# Designing a helical minibinder against a lipoyl-binding domain

The target is a lipoyl-binding domain-containing protein from Flexivirga, possibly one domain of a longer chain. Domains of this family carry a cofactor on a lysine. The binder is a 68-residue helical minibinder. Every structure and binding outcome here is computed, not measured, so whether any design really binds is unknown.

Target sequence: MGRSLYAVPRALTAPHISGEVDPSTTGGITAPFGGVVTFGVAEGDRVQQGDVLATIEAMKLEAALTAPRSGRIRRLAVADLATVEGGDILLEIE

Starting design: SMYRMEVKSMMLELVAEAPGAPGFEEQQSDLQSLMAKVKKGEATAEDIRNMRESNERYIAEVEAARAQ

This is the structural model for those sequences.
């Protein structure tokens, strides 16, 4: 356990990756790599730049995907717990 | 929040142990349905326990089939 009460939880130590907007879409945020996605937001939620939108986890990789700008979540493009590949559109921010 | 982590853990185990196995999509869909219930605050400890047993049984079947 160590200092687990004040140790940085695994989710907080995961690298944060600013979401990249797919230029062929209106606000589509892409997966940085393949894995299982878990969303931390719902359609209609307002977010600020830097807010965690989702986590993507593979065997040795975990990242928190963050909002590249403030806005509202227009659509979740895949189901929660979906398996995705790098470059897949995960959600749209407007 | 603890139930969200448990369902996520079950999904990661499924992907690690049974990728591409017969019935994978059905098992994944069941986990996705449970996660939706968790996020609405409607999941119970029994729901989580039943899914864990289901997931363990499915993975055991896949492992047994692969040992042939």

The target site combines strand residues (V36, T38, F39, T55, E57, L81, A82, T83) with loop residues (M59, A79, D80). It offers greasy patches, an acid at each of E57 and D80, and exposed backbone. In the starting design, binder helix 1 brings K8, M11 and L12 to the strands, while helix 2 brings Q28, Q32, M35 and K39 to the L81 side. Each step below makes its substitutions in the incumbent, the best design so far.

## 1. Positions 31 and 35

Problem: Target residue L81 is greasy, but its neighbor D80 is charged. Can larger aromatic side chains on helix 2 serve both? The step is L31F + M35W.

Solution: L31F + M35W is a far better predicted binder and becomes the incumbent. M35 packs against L81 alone; W35 covers T38, D80 and L81 and hydrogen-bonds to D80. Position 31 only grazes L81 before and after. Tryptophan's broad ring and polar N–H plausibly suit this mixed patch, though the two substitutions are not separated.

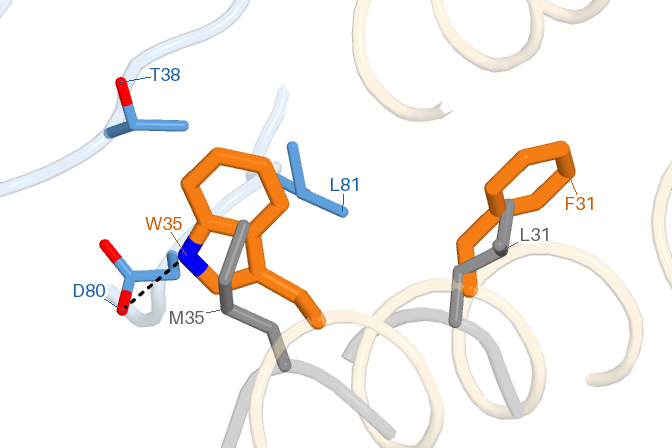
M35W and L31F near target residues T38, D80 and L81, with old side chains gray, new ones orange and the target's residues blue. Throughout, dashed lines are the polar contacts of just the one model drawn; the text follows the consensus of the predictions, so the two can differ.

## 2. Positions 12 and 32

Problem: V36 is greasy and the backbone at D80 is polar. How much side chain does each need? The step is L12V + Q32M.

Solution: With L12V + Q32M, predicted affinity decreases sharply, and the incumbent stays. L12, on helix 1, packs against V36, E57 and A58; Q32, on helix 2, hydrogen-bonds to the backbone of D80. The model cannot place the new complex reliably. Valine is smaller, and methionine cannot replace glutamine's hydrogen bond, so either loss may matter.

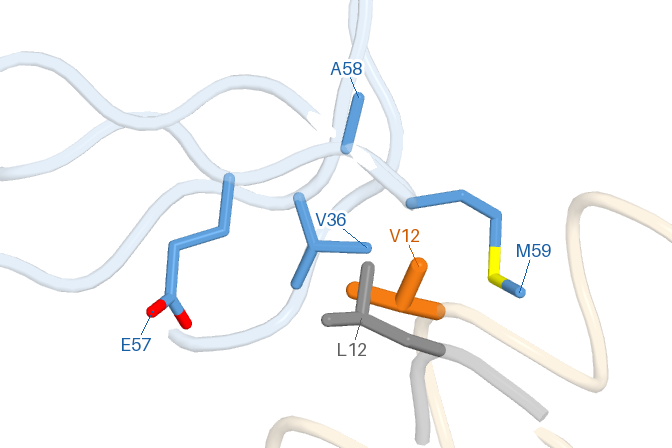
L12V near target residues V36, E57, A58 and M59.

## 3. Positions 11 and 49

Problem: V36 and L81 form a greasy surface for helix 1. Does the shape of the side chain covering it matter? The step is M11L + R49K.

Solution: M11L + R49K falls far behind in the prediction and is dropped. M11 packs on V36 and L81, whereas R49, on helix 3, has no steady target contact. No trustworthy placement emerges for the variant. Leucine is also greasy, so polarity is not the issue; its shorter reach is a possible reason.

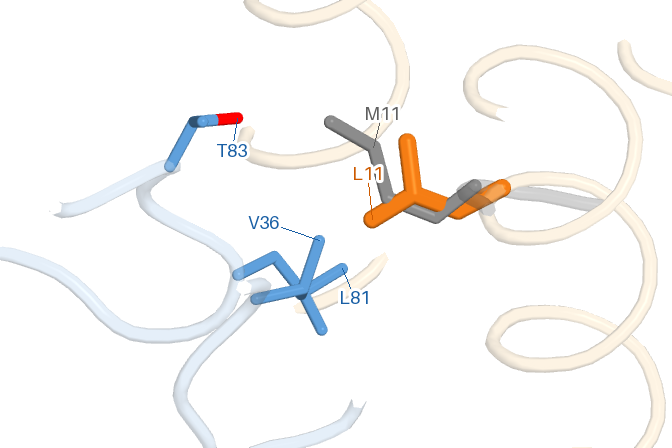
M11L near target residues V36, L81 and T83.

## 4. Positions 12 and 28

Problem: Helix 1 must cover V36 while helix 2 reaches the backbone of L81. Will a more flexible greasy chain and a shorter amide do? The step is L12M + Q28N.

Solution: L12M + Q28N is a much poorer predicted binder, so the incumbent holds. L12 packs on V36, E57 and A58, and Q28 hydrogen-bonds to the backbone of L81. Neither arrangement can be confirmed in the variant, whose pose is uncertain. Asparagine keeps the amide but is one carbon shorter, which may cost the bond.

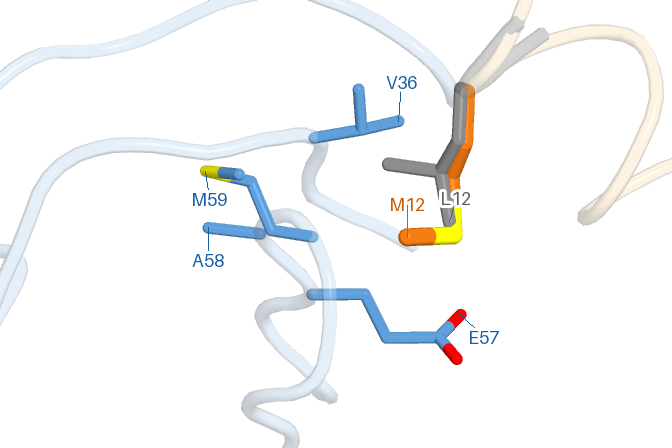
L12M, laid onto the earlier design's pose, near target residues V36, E57, A58 and M59.

## 5. Positions 11 and 65

Problem: The V36 and L81 surface borders T83. Can an aromatic ring on helix 1 use more of it? The step is M11F + A65L.

Solution: M11F + A65L comes out ahead in the prediction and is carried forward. F11 keeps M11's packing on V36 and L81 and adds T83, as expected of a broad, greasy ring. Elsewhere, K39 regains a hydrogen bond to the backbone of F39. Position 65, on helix 3, has no steady target contact, but its share in the gain is untested.

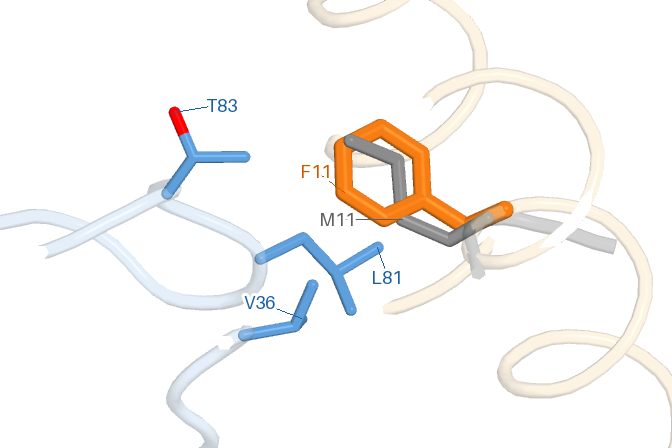
M11F near target residues V36, L81 and T83.

## 6. Positions 12 and 31

Problem: Greasy side chains of similar size can differ in branching and flexibility. Does that matter opposite V36 and L81? The step is L12I + F31M.

Solution: The modelled interaction gets weaker with L12I + F31M, and the incumbent remains. On helix 1, I12 packs on V36 and E57 just as L12 does. On helix 2, M31 brushes L81 as lightly as F31. The contacts therefore do not explain the drop, nor show which substitution causes it.

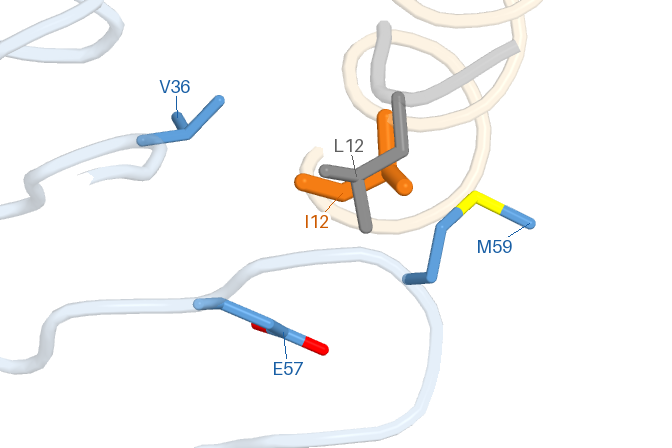
L12I near target residues V36, E57 and M59.

## 7. Positions 2 and 28

Problem: The backbone at L81 wants a polar partner. Can a positively charged chain take that role? The step is M2S + Q28K.

Solution: M2S + Q28K gives a large decrease in predicted affinity and goes no further. Q28's hydrogen bond to the backbone of L81 disappears; K28 makes only slight contact with L81, A82 and T83. F11 and V15 also stop packing on T83. Position 2, in a loop, has no steady target contact either way. Losing the hydrogen bond is a likely contributor.

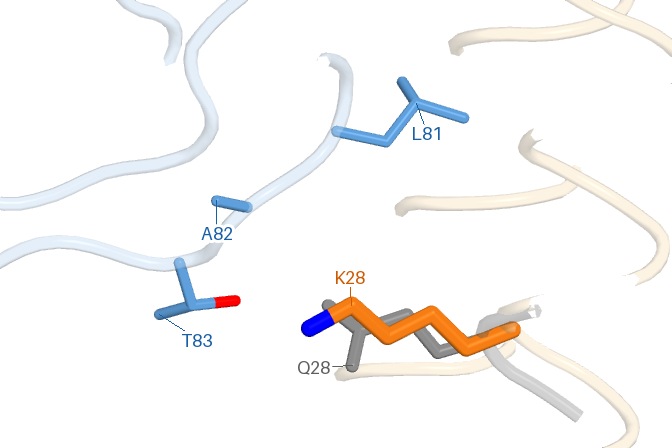
Q28K near target residues L81, A82 and T83.

## 8. Positions 31 and 39

Problem: D80 calls for a positive charge, and the backbone at F39 for a hydrogen-bond partner. Are lysine and arginine interchangeable here? The step is F31M + K39R.

Solution: F31M + K39R ranks far behind in the prediction, leaving the incumbent in place. Yet R39, on helix 2, retains both the salt bridge with D80 and the hydrogen bond to the backbone of F39. M31 still only skims L81, and K8 even gains a hydrogen bond to T55. These contacts give no explanation for the loss.

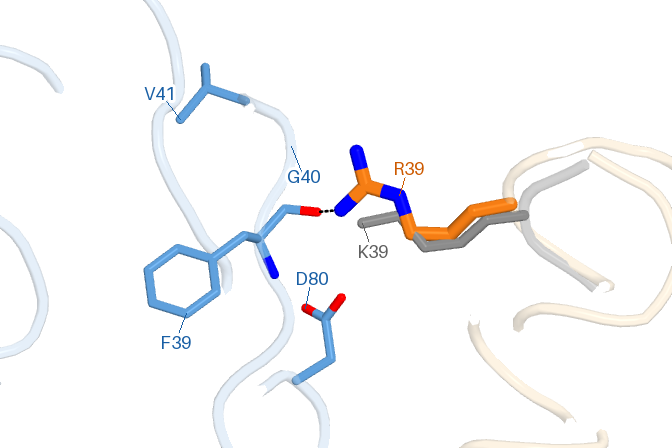
K39R near target residues F39, G40, V41 and D80.

## 9. Positions 11 and 32

Problem: One site is greasy, the other offers polar backbone at D80. What happens with a small side chain at the first and a ring at the second? The step is F11V + Q32F.

Solution: F11V + Q32F is a far poorer predicted binder and is set aside. F11 packs on V36, L81 and T83, and Q32 hydrogen-bonds to the backbone of D80. The variant has no reliable modelled pose. Valine offers less surface and phenylalanine's side chain cannot hydrogen-bond like an amide, so both positions are suspects.

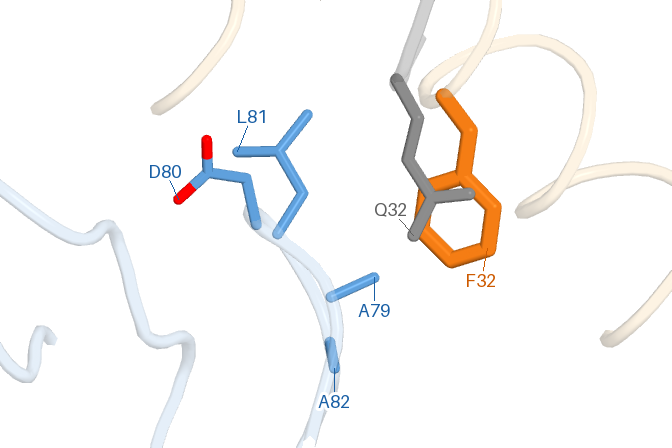
Q32F near target residues A79, D80, L81 and A82.

## 10. Positions 28, 48 and 63

Problem: Near L81, the hydroxyl of T83 is a second polar feature. Can one side chain address both? The step is Q28R + I48V + E63K.

Solution: Predicted affinity increases with Q28R + I48V + E63K, which becomes the incumbent. R28 keeps Q28's hydrogen bond to the backbone of L81 and adds one to T83, consistent with arginine's several N–H groups. Q32 now packs on L81, while F11 and V15 lose their packing on T83. V48 and K63, on helix 3, lack steady target contacts, as did their predecessors, but their effects are not isolated.

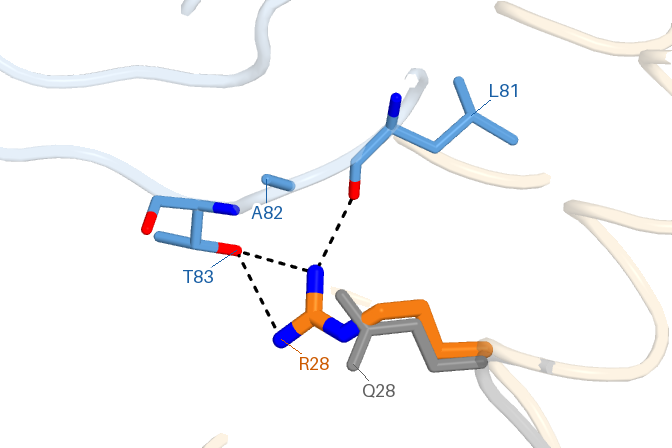
Q28R near target residues L81, A82 and T83.

## 11. Positions 8 and 28

Problem: E57 is negatively charged. What does the binder's charge opposite it contribute? The step is K8E + R28M.

Solution: K8E + R28M brings a steep fall in predicted affinity, and the incumbent stands. K8, on helix 1, packs on T38 and forms a salt bridge with E57; R28 hydrogen-bonds to the L81 backbone and T83. The variant's placement is unreliable. A glutamate would repel E57, and methionine lacks arginine's hydrogen bonds, so both changes are plausible causes.

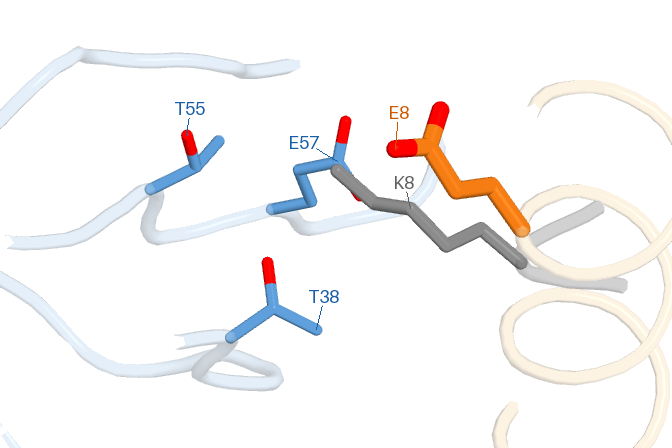
K8E, laid onto the earlier design's pose, near target residues T38, T55 and E57.

## 12. Positions 12, 15 and 32

Problem: V36 is greasy but sits near the acid E57. Should the chain between them be greasy or charged? The step is L12K + V15L + Q32R.

Solution: L12K + V15L + Q32R comes out far behind in the prediction and is not kept. K12 gains a salt bridge with E57 but gives up L12's packing on V36. L15 touches V36 and T83 as lightly as V15. R32 keeps the hydrogen bond to the backbone of D80 and packs on A79 and L81. The lost greasy contact at V36 may outweigh the new charge pair.

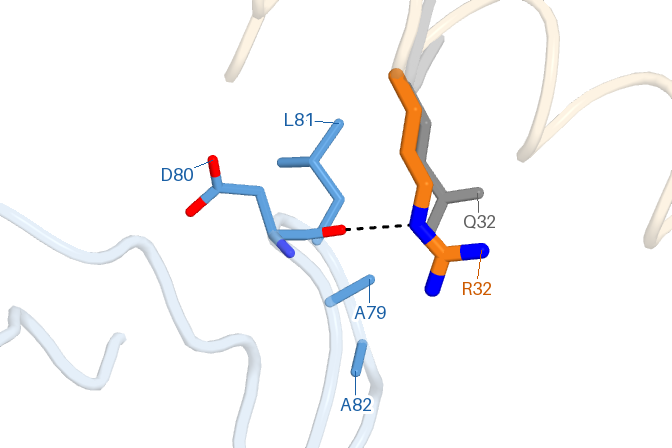
Q32R near target residues A79, D80, L81 and A82.

## 13. Positions 8, 11 and 28

Problem: This site mixes acid, greasy surface and polar backbone. Can uncharged side chains cover it all? The step is K8A + F11M + R28L.

Solution: K8A + F11M + R28L makes the modelled interaction much weaker, so the incumbent is unchanged. At stake are K8's salt bridge with E57, F11's packing on V36 and L81, and R28's hydrogen bonds to the L81 backbone and T83. No confident arrangement replaces them. Alanine and leucine cannot supply the lost polar contacts, a likely part of the problem.

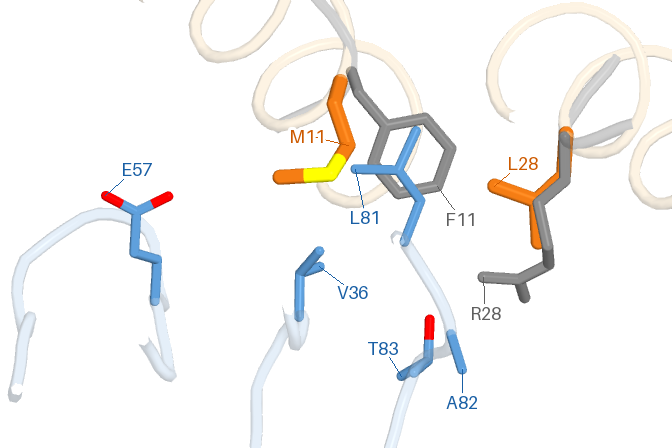
F11M and R28L, laid onto the earlier design's pose, near target residues V36, E57, L81, A82 and T83.

## 14. Positions 11 and 35

Problem: Two aromatic side chains face largely greasy surface. Can polar ones stand in? The step is F11E + W35H.

Solution: F11E + W35H is a far worse predicted binder and is discarded. F11 packs on V36 and L81, W35 on T38, D80 and L81. The model offers no dependable pose for the variant. Glutamate puts a charge against greasy residues, and histidine has a smaller, more polar ring; either could hurt.

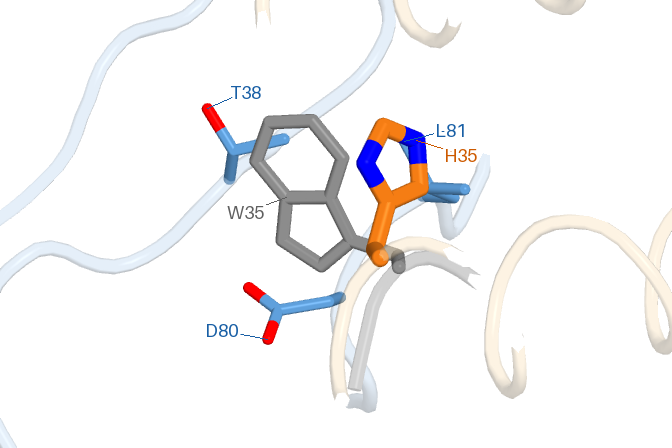
W35H, laid onto the earlier design's pose, near target residues T38, D80 and L81.

## 15. Positions 12 and 28

Problem: What if charge moves to the V36 side and grease to the L81 backbone? The step is L12K + R28L.

Solution: Predicted affinity drops heavily for L12K + R28L, and the incumbent survives. L12 packs on V36 and E57; R28 hydrogen-bonds to the L81 backbone and T83. Neither new side chain has a trustworthy position. The swap appears to mismatch polarity at both sites, though their shares cannot be divided.

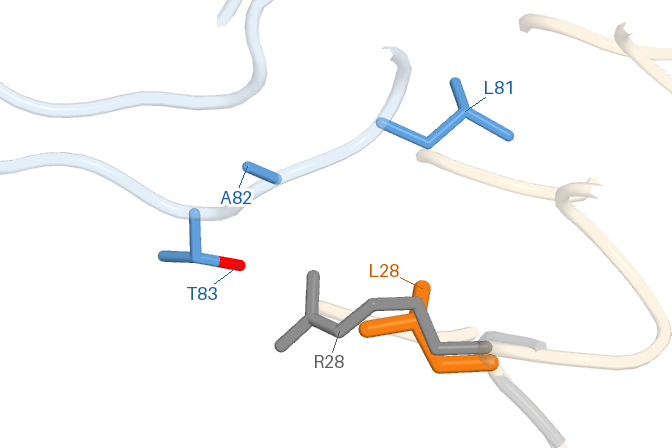
R28L, laid onto the earlier design's pose, near target residues L81, A82 and T83.

## 16. Positions 11 and 31

Problem: A ring covers V36 and L81. Is there room for a bigger one? The step is F11W + F31V.

Solution: F11W + F31V lands far behind in the prediction and is rejected. F11 packs on V36 and L81, while F31 barely meets L81. With the variant's pose unresolved, the cause stays open; tryptophan's extra bulk is one possibility.

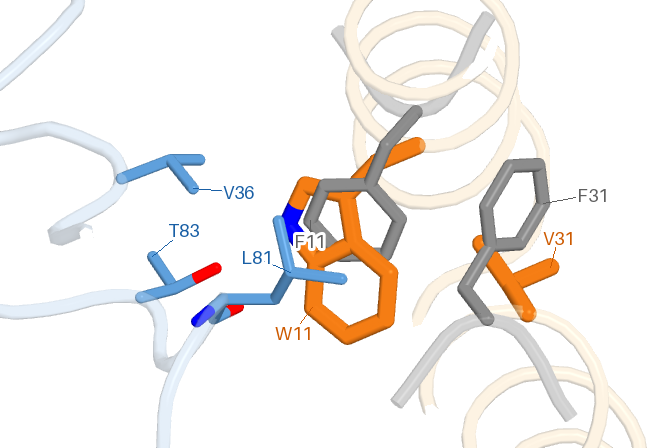
F11W and F31V near target residues V36, L81 and T83.

## 17. Positions 12 and 31

Problem: Can a lysine near E57 work when helix 2 carries a leucine beside L81? The step is L12K + F31L.

Solution: L12K + F31L is a much poorer predicted binder, and the incumbent stays. L12's packing on V36 and E57 has no confirmed replacement, nor does F31's faint contact with L81. Placing a charged chain against greasy V36 is the likelier fault, but the pair is not separated.

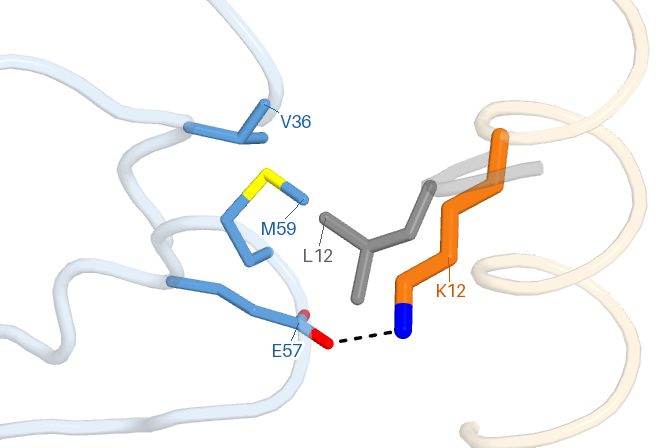
L12K near target residues V36, E57 and M59.

## 18. Positions 12 and 35

Problem: Can polar side chains replace greasy ones on both helices, with a positive charge near D80? The step is L12N + W35R.

Solution: L12N + W35R sharply lowers predicted affinity and is not adopted. L12 packs on V36 and E57, W35 on T38, D80 and L81. The variant yields no firm pose. Arginine could attract D80, but both substitutions sacrifice greasy surface, which may explain the loss.

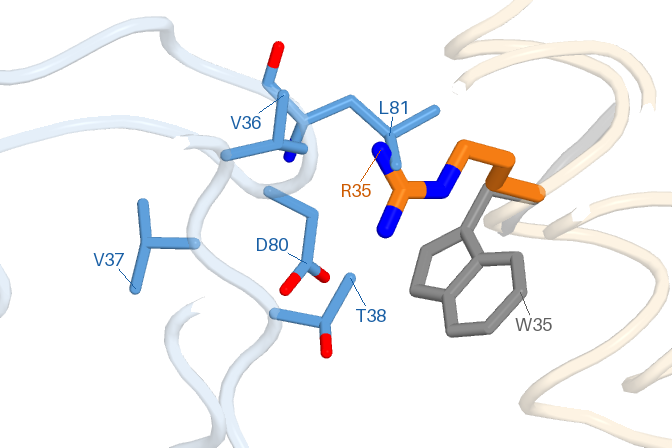
W35R, laid onto the earlier design's pose, near target residues V36, V37, T38, D80 and L81.

## The overall best

The incumbent from step 10 is the overall best, and a far better predicted binder than the starting design. It carries M11F, Q28R, L31F, M35W, I48V, E63K and A65L.

Final design: SMYRMEVKSMFLELVAEAPGAPGFEEQRSDFQSLWAKVKKGEATAEDVRNMRESNERYIAEVKALRAQ

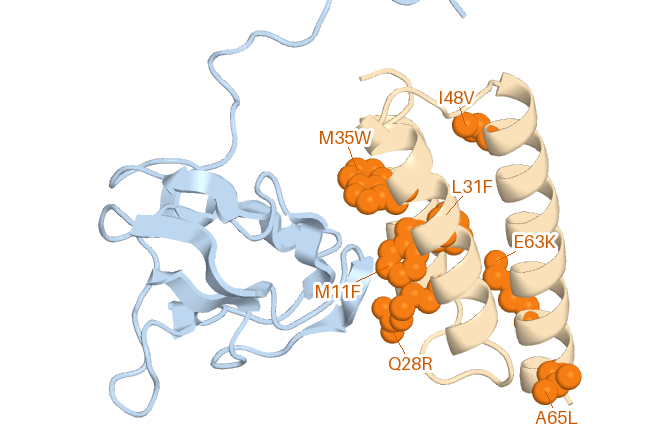
The whole final complex, target pale blue and binder pale orange, with the side chains that differ from the start as orange spheres.

## What this target wants from a binder

The predictions favor greasy side chains on helix 1 facing V36: phenylalanine at 11, which also reaches L81, and leucine at 12. Every replacement tried at 12, greasy or polar, ranks behind, though always alongside another substitution. At 8, they favor a lysine facing E57; alanine and glutamate both appear in losing combinations.

On helix 2, tryptophan at 35 suits the mixed patch of T38, D80 and L81. Arginine at 28 and glutamine at 32 reach the backbone of L81 and D80, respectively. Lysine at 39 pairs with D80 and the backbone of F39; arginine there keeps those contacts yet ranks behind, unexplained. Phenylalanine at 31 touches little, so its value is uncertain.

The predictions advise against charge in place of grease near V36, and against side chains that cannot hydrogen-bond at 28 or 32. Retaining a contact is no guarantee either. Because every step combines substitutions, these preferences are starting points for single-substitution tests.